The target is a DUF4376 domain-containing protein from Enterobacteriaceae, or possibly one domain of it: IGLLLELDHRYEDERHGYIEFEGSHFQADESSRTILGQYIQADTAPEYWLDTLNTKHSPFTVDQCKALLGAIVARDQVLHSAMADNKRQIRELAEKRDYTGLKTLSESLGM

The starting design is a 77-residue minibinder: GPVLVVDVAELPHLDLAIALERALDTGIPVTVLQQQHGSVQRRRLTRSSARALAAYALKIAEKDPDFPAAARRAARR

Here is the predicted structure of the unmutated complex.
Amino acid sequence: IGLLLELDHRYEDERHGYIEFEGSHFQADESSRTILGQYIQADTAPEYWLDTLNTKHSPFTVDQCKALLGAIVARDQVLHSAMADNKRQIRELAEKRDYTGLKTLSESLGM
Amino acid sequence: GPVLVVDVAELPHLDLAIALERALDTGIPVTVLQQQHGSVQRRRLTRSSARALAAYALKIAEKDPDFPAAARRAARR
């Protein structure tokens, strides 16, 4: 169903959106996630970390890398759970052929 | 069609916020240049991300002691 594909696209857009951390806003794209993971795995602090305005945050510790990536992943979990719940409701309504319920749910999700 | 392409580091934060809000108000697509990992990232923003960036840029601009004067200058334009 087109609604299920829209939920997938919404999840991907939202999980890659900027994230507020320690009062600043940071990128949460796949590259940022990968590089944060690399510094964490190497147990090495970057010399600085840039926010969405290219402001340098220095020092930026390994613990801060862990906390930032942790916040990103925690948000992913919330977004994924919400998407999974919405998909389940769509599938249940579709199986029952409850087209009014599908329209209502779609409207409540802004779809 | 018209587009806004902006390097987030090249404008004062207030000017960046104003440019982003004007693009949002007029429906003009926004592409930003942001740096991370030693390279410039070229990114087309969703409306949500452009709003978030504008709000963050304004928040930072408001902390500058010169903000009242800068805001008055921007209002004259």

The site centres on the target's stretch from Trp49 to Asn54, where a loop presents Leu53 to several binder side chains. It also takes in target Tyr18, Gly23 to Asp29, and a helix bearing Ser31, Ser32 and Ile35. Below, target residues are always marked as such, and all others are the binder's. Every structure and binding outcome here is a computed estimate, and none has been measured.

What happens with p.Ile60Gln and p.Arg73Ala together? Ile60, in the second helix, rests against target Leu53, while Arg73, in the third, has no lasting contact with the target.

Result: The modelled interface improves, and both changes are carried forward. Gln60 still touches target Leu53 and Ala73 makes no steady contact, so the contacts do not explain the gain, and neither change can take sole credit.

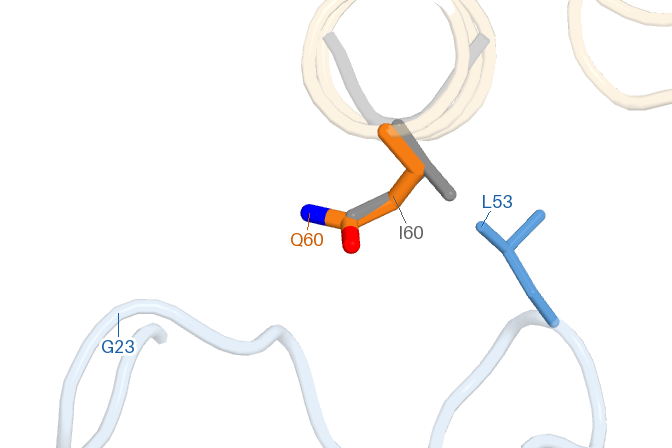
The change p.Ile60Gln near target Gly23 and Leu53, with the old side chain gray, the new one orange and target residues blue. These views use one predicted model apiece and draw its polar contacts as dashes; the text counts only contacts that most of the models share.

How do p.Val8Ala and p.Gln34Tyr fare? The loop residue Val8 touches target Leu53 and Asn54. Gln34, in the second strand, lies against target Tyr18 and Gln27 and hydrogen-bonds to target Tyr18 and the backbone of target Thr52.

Result: This candidate is predicted to bind far worse than the best design so far. Ala8 no longer reaches target Asn54, and Tyr34 keeps the bond to target Tyr18 but loses the backbone bond. Either loss could matter.

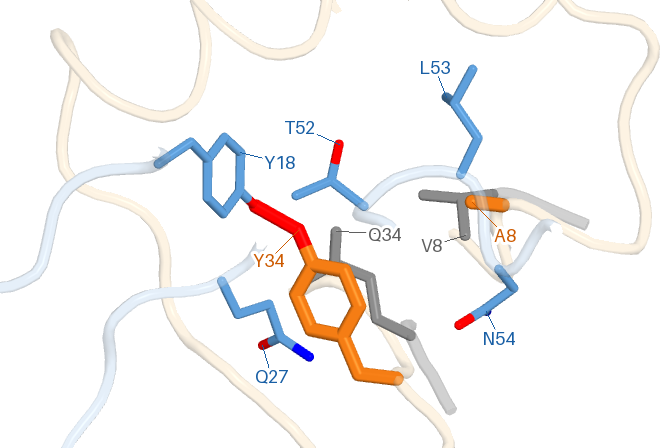
The changes p.Val8Ala and p.Gln34Tyr among target Tyr18, Gln27, Thr52, Leu53 and Asn54.

What about p.Tyr56Arg with p.Ala57Val, in the second helix? Tyr56 hydrogen-bonds to target Ser24 and Asp51 and lies against target His25 and Leu53. Ala57 touches the same leucine.

Result: A large predicted loss follows. The binder cannot be placed reliably, so there are no new contacts to read. Removing the tyrosine's network or crowding position 57 may be responsible.

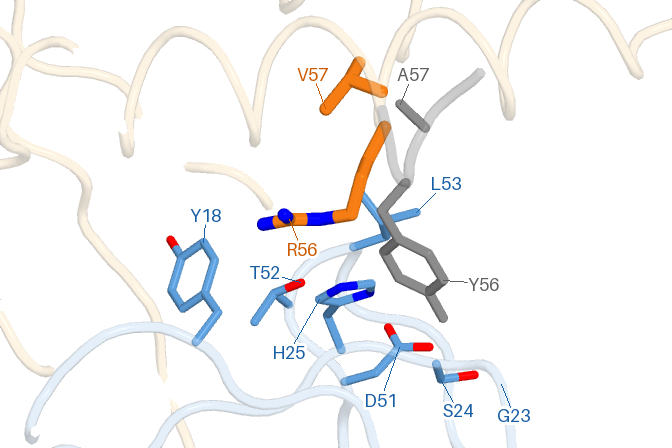
The changes p.Tyr56Arg and p.Ala57Val with target Ser24, His25, Asp51 and Leu53.

What does p.Gln36Gly do? In the best design so far, this second-strand glutamine only grazes target Gln27 and Ser32.

Result: Predicted binding is about the same, and Gln36 stays. Gly36 brushes target Gln27 and Leu50, while His37 gains a hydrogen bond to the backbone of target Leu50 and Gln41 gains one to target Asp29. The glutamine side chain seems to contribute little here.

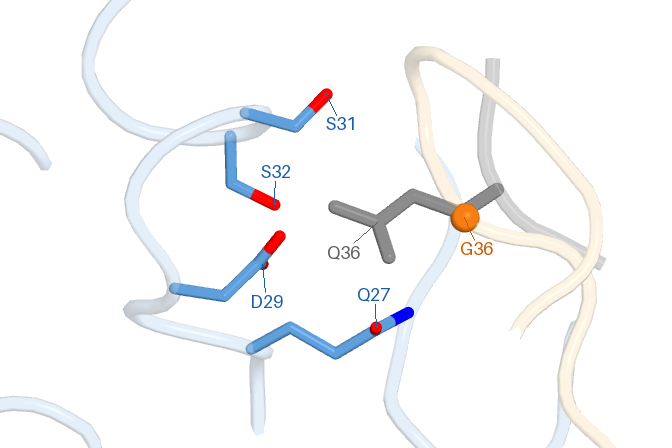
The change p.Gln36Gly near target Gln27, Asp29, Ser31 and Ser32.

And p.Gln35Leu, next door? Gln35 leans on target Leu50 and makes a backbone hydrogen bond to target Asn54.

Result: The modelled interface deteriorates. Leu35 keeps both interactions, so the contacts leave the cause unexplained.

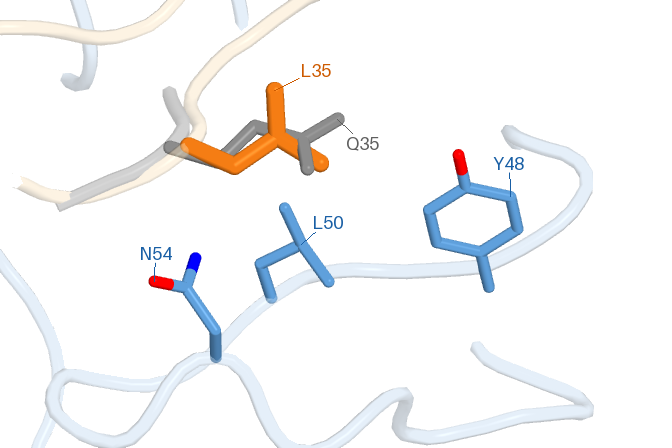
The change p.Gln35Leu beside target Tyr48, Leu50 and Asn54.

What follows from p.Ala9Val and p.Lys59Tyr? Ala9, in a loop, scarcely reaches target Leu53 and Asn54. Lys59, in the second helix, hydrogen-bonds to the backbone of target Gly23.

Result: The candidate is predicted to bind worse. Val9 settles against target Asn54, but Tyr59 only skims target Gly23. The lost hydrogen bond is a plausible cause, as is the added bulk at position 9.

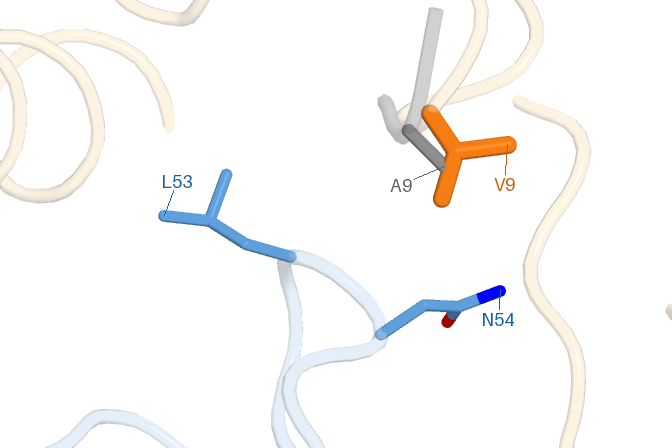
The change p.Ala9Val beside target Leu53 and Asn54.

How does p.Gln35Leu behave alongside p.Gln36Asp? Gln35 contacts target Leu50 and Asn54, and Gln36 lightly touches target Gln27 and Ser32.

Result: The pair brings a predicted loss. Leu35 adds a backbone hydrogen bond to target Gln27, and Asp36 bonds to target Ser31 but sits near the like charge of target Asp29. Repulsion may contribute, although the leucine was already unfavorable alone.

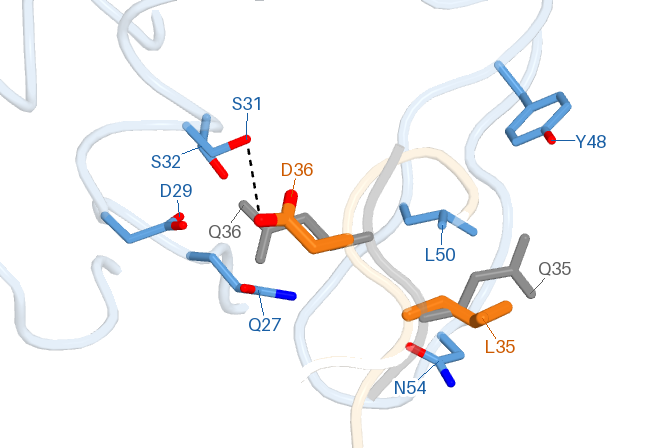
The changes p.Gln35Leu and p.Gln36Asp among target Gln27, Asp29, Ser31, Leu50 and Asn54.

What if p.Tyr56Ser is combined with p.Gln60Trp? Tyr56 links target Ser24 and Asp51 through hydrogen bonds, and both old residues touch target Leu53.

Result: The modelled interface deteriorates sharply, and no dependable binding arrangement emerges. Serine is probably too short to do the tyrosine's work, but the bulky tryptophan could also be at fault.

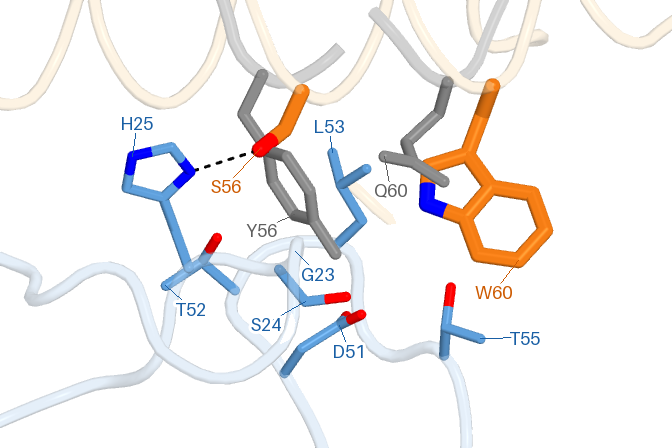
The changes p.Tyr56Ser and p.Gln60Trp with target Ser24, His25, Asp51 and Leu53.

How does the second strand respond to p.Gln35Pro? The glutamine rests on target Leu50, with a backbone hydrogen bond to target Asn54.

Result: The predicted loss is large. Pro35 touches both target residues, but the hydrogen bond disappears, and Ala9 replaces Val8 against target Asn54. Proline lacks a backbone NH and restricts the chain's shape, which likely disturbs the strand's fit.

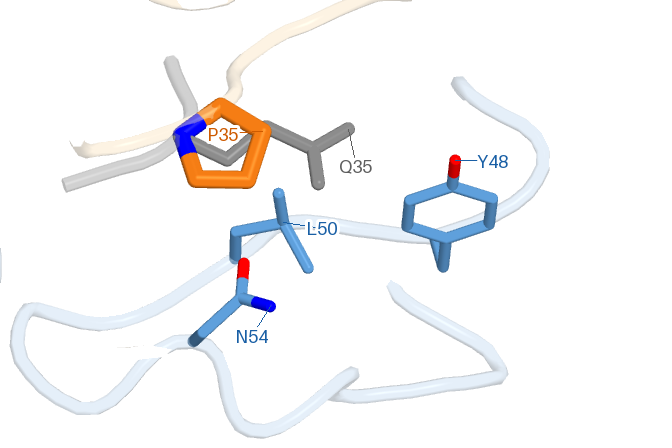
The change p.Gln35Pro beside target Tyr48, Leu50 and Asn54.

What comes of p.His37Tyr? His37 sits in a loop, against target Ile35 and Trp49.

Result: This candidate is predicted to bind worse. Tyr37 keeps target Trp49, reaches target Tyr39 and Pro46, and hydrogen-bonds to the backbone of target Glu47 and Tyr48. It also leaves target Ile35, which suggests that the original fit is worth more than the added contacts.

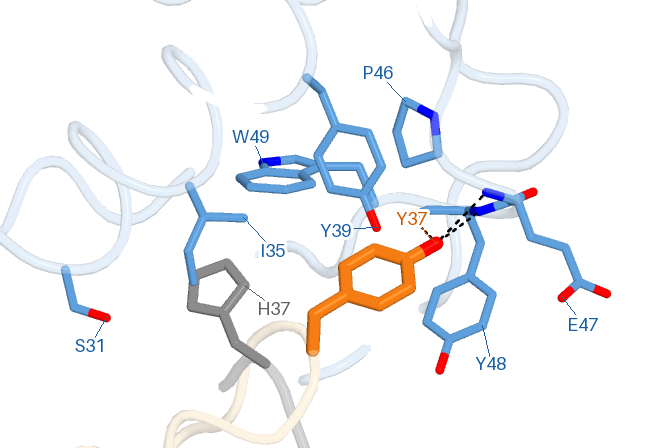
The change p.His37Tyr among target Ile35, Tyr39, Pro46, Glu47, Tyr48 and Trp49.

What is the effect of p.Ser49Asp? Ser49, in the second helix, touches target Tyr18.

Result: A predicted gain makes this the best design so far. Asp49 lies against target Gly17 and Tyr18 and hydrogen-bonds to the latter's backbone. A carboxylate is a good partner for a backbone NH, which probably explains the gain, even though Arg43 loses a salt bridge with target Asp29.

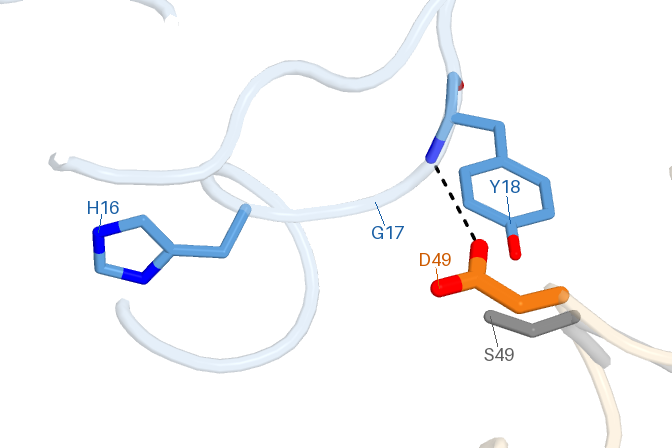
The change p.Ser49Asp beside target His16, Gly17 and Tyr18.

What does p.Gln60Trp do by itself? Gln60 rests on target Leu53.

Result: The design is predicted to bind far worse. Trp60 still touches that leucine, while Gln36 trades the hydrogen bonds it now has to target Asp29 and Ser32 for contact with target Trp49. The large ring may shift the binder's seating.

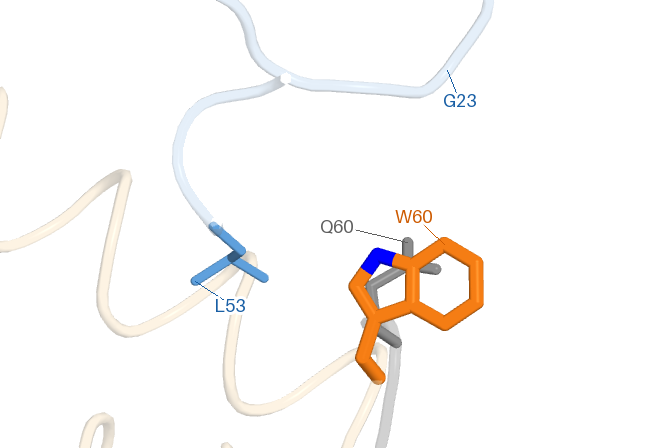
The change p.Gln60Trp near target Gly23 and Leu53.

How do the loop changes p.Val8Met and p.His37Leu fare? Val8 touches target Leu53 and Asn54, and His37 touches target Ile35 and Trp49.

Result: The modelled interface deteriorates. Met8 keeps the valine's partners, whereas Leu37 leaves target Ile35 and lies against target Tyr39, Pro46, Tyr48 and Trp49. Gln36 also loses its hydrogen bonds. The drift resembles that of Tyr37, but the methionine may share the cost.

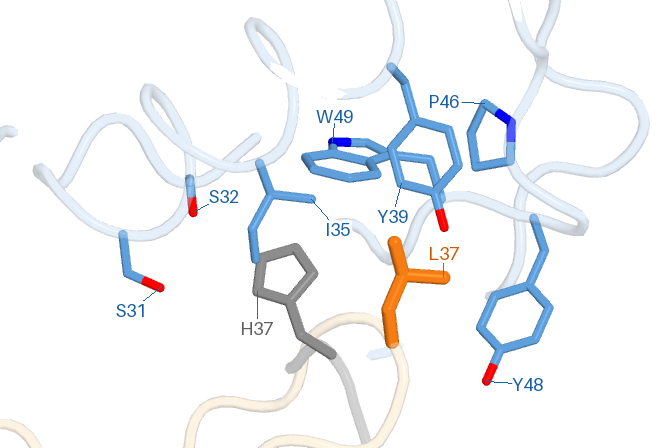
The change p.His37Leu among target Ile35, Tyr39, Pro46, Tyr48 and Trp49.

What about p.Asp49Arg with p.Tyr56Arg? Asp49 hydrogen-bonds to the backbone of target Tyr18, and Tyr56 to target Ser24 and Asp51.

Result: There is a large predicted loss. Arg49 forms a salt bridge with target Asp13 and Arg56 one with target Glu20, but the original hydrogen bonds vanish, along with those of Gln36 and Lys59. New charge pairs apparently cannot make up for that network.

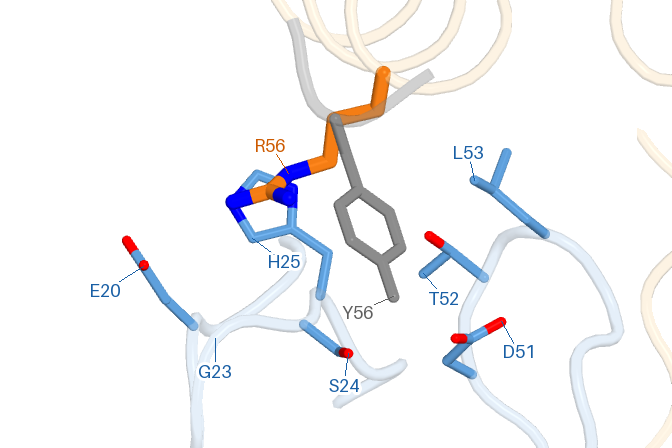
The change p.Tyr56Arg among target Glu20, Ser24, His25 and Asp51.

What happens with p.Ala9Tyr? At this stage Ala9 has no persistent contact with the target.

Result: The modelled interface deteriorates greatly. Tyr9 reaches target Asn54, and Gln36 exchanges its bonds to target Asp29 and Ser32 for one to the backbone of target Leu50. Making room for the ring may disturb the wider fit.

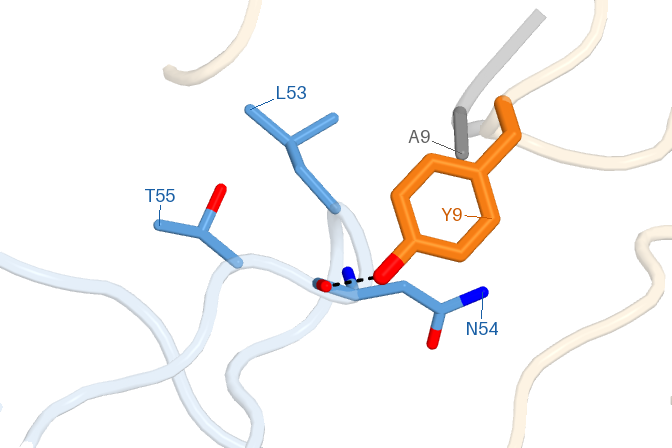
The change p.Ala9Tyr beside target Leu53, Asn54 and Thr55.

Where do p.His37Asp and p.Tyr56Trp lead? His37 touches target Ile35 and Trp49, while Tyr56 bonds to target Ser24 and Asp51.

Result: This candidate is predicted to bind far worse. Asp37 loses target Trp49. Trp56 lies against target Gly23, Ser24, His25 and Leu53 but makes neither hydrogen bond, and Gln36 and Lys59 lose theirs too. The tyrosine hydroxyl probably matters, though the two effects cannot be separated.

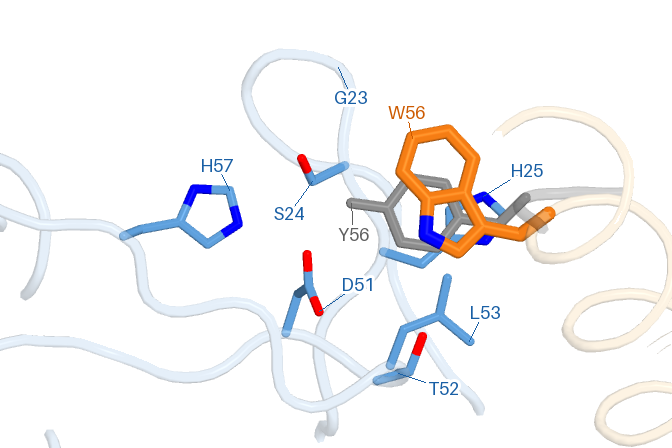
The change p.Tyr56Trp among target Gly23, Ser24, His25, Asp51 and Leu53.

How does p.Gln34Glu fare? Gln34 now hydrogen-bonds to target Tyr18, target Gln27 and the backbone of target Thr52.

Result: Predicted binding is essentially unchanged, and Gln34 stays. Glu34 keeps only the bond to target Gln27, but Arg43 regains its salt bridge with target Asp29 and Leu45 meets target Tyr18, perhaps in compensation.

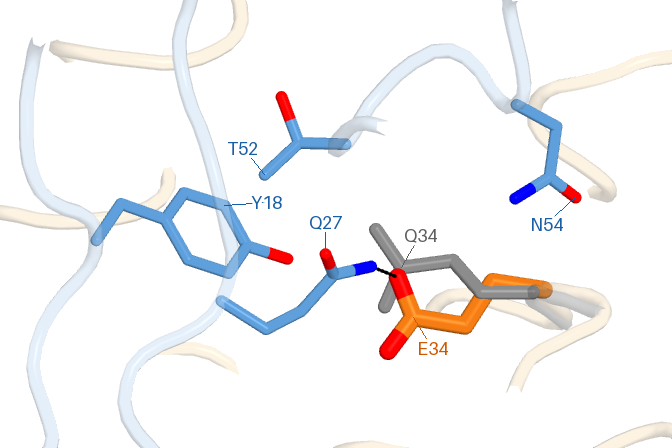
The change p.Gln34Glu near target Tyr18, Gln27 and Thr52.

What do p.His37Val and p.Ala52Thr bring? His37 rests on target Ile35 and Trp49, and Ala52, in the second helix, just brushes target Tyr18 and His25.

Result: They bring a predicted loss. Val37 keeps both partners and Thr52 meets its own more fully, yet Gln36 loses its bond to target Asp29 and Lys59 its bond to target Gly23. Valine may be a poor substitute for the ring, or threonine may nudge the helix.

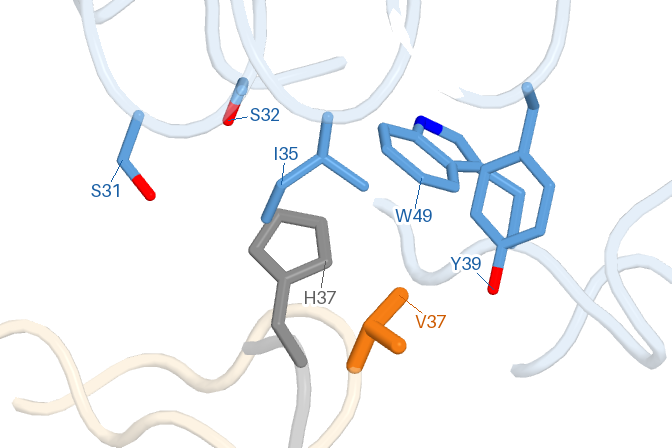
The change p.His37Val near target Ile35 and Trp49.

What follows from p.Asp49Trp and p.Tyr56Asn? Asp49 contacts target Gly17 and Tyr18, and Tyr56 contacts target Ser24, His25, Asp51 and Leu53.

Result: The candidate is predicted to bind far worse, and its position on the target is too uncertain to assign contacts. Replacing two hydrogen-bonding anchors at once is the likely reason.

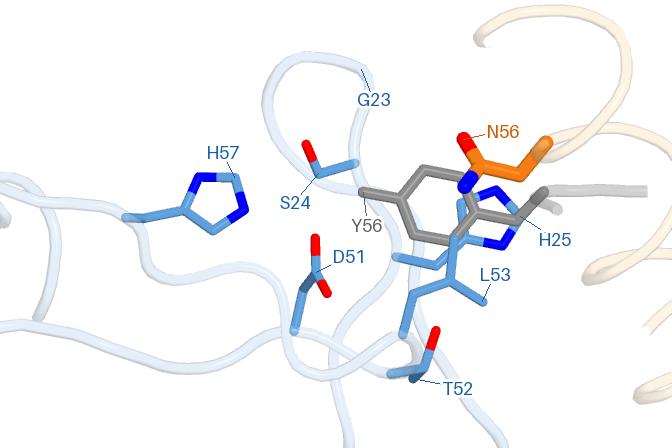
The change p.Tyr56Asn, laid onto the earlier design's pose, with target Ser24, His25, Asp51 and Leu53.

The best design overall carries p.Ser49Asp, p.Ile60Gln and p.Arg73Ala. It is predicted to bind far better than the start, and its interface is modelled with confidence.

Its sequence is: GPVLVVDVAELPHLDLAIALERALDTGIPVTVLQQQHGSVQRRRLTRSDARALAAYALKQAEKDPDFPAAARAAARR

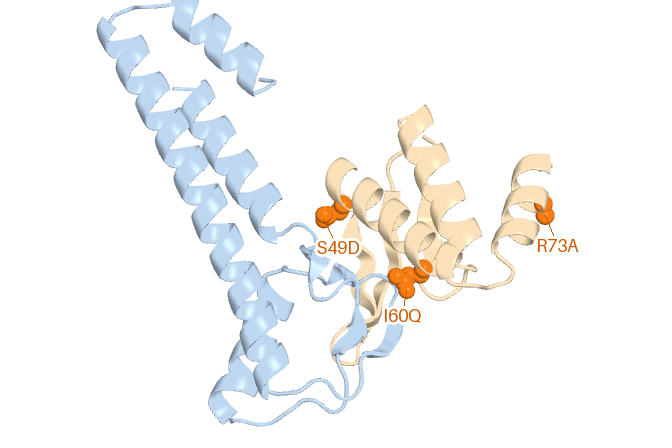
The final complex, with the target pale blue, the binder pale orange and the side chains that differ from the start as orange spheres.

The predictions favor a binder that surrounds target Leu53 with Val8, His13, Tyr56, Ala57, Gln60 and its own Leu53, and secures that patch with hydrogen bonds. Tyrosine suits position 56, offering both a ring and bonds to target Ser24 and Asp51. Every candidate replacing it shows a large predicted loss, although each also carries a second change. Aspartate at 49, bonded to the backbone of target Tyr18, is the one change that gives a predicted gain when tried alone.

The models also favor glutamine at 35 with its backbone bond to target Asn54, histidine at 37 against target Ile35 and Trp49, and possibly lysine at 59 reaching target Gly23. Position 34 tolerates glutamate and position 36 glycine. The predictions argue against large aromatics at 9 or 60, proline or leucine at 35, and tyrosine at 37. More generally, they warn against accepting extra contacts or salt bridges at the expense of the existing fit.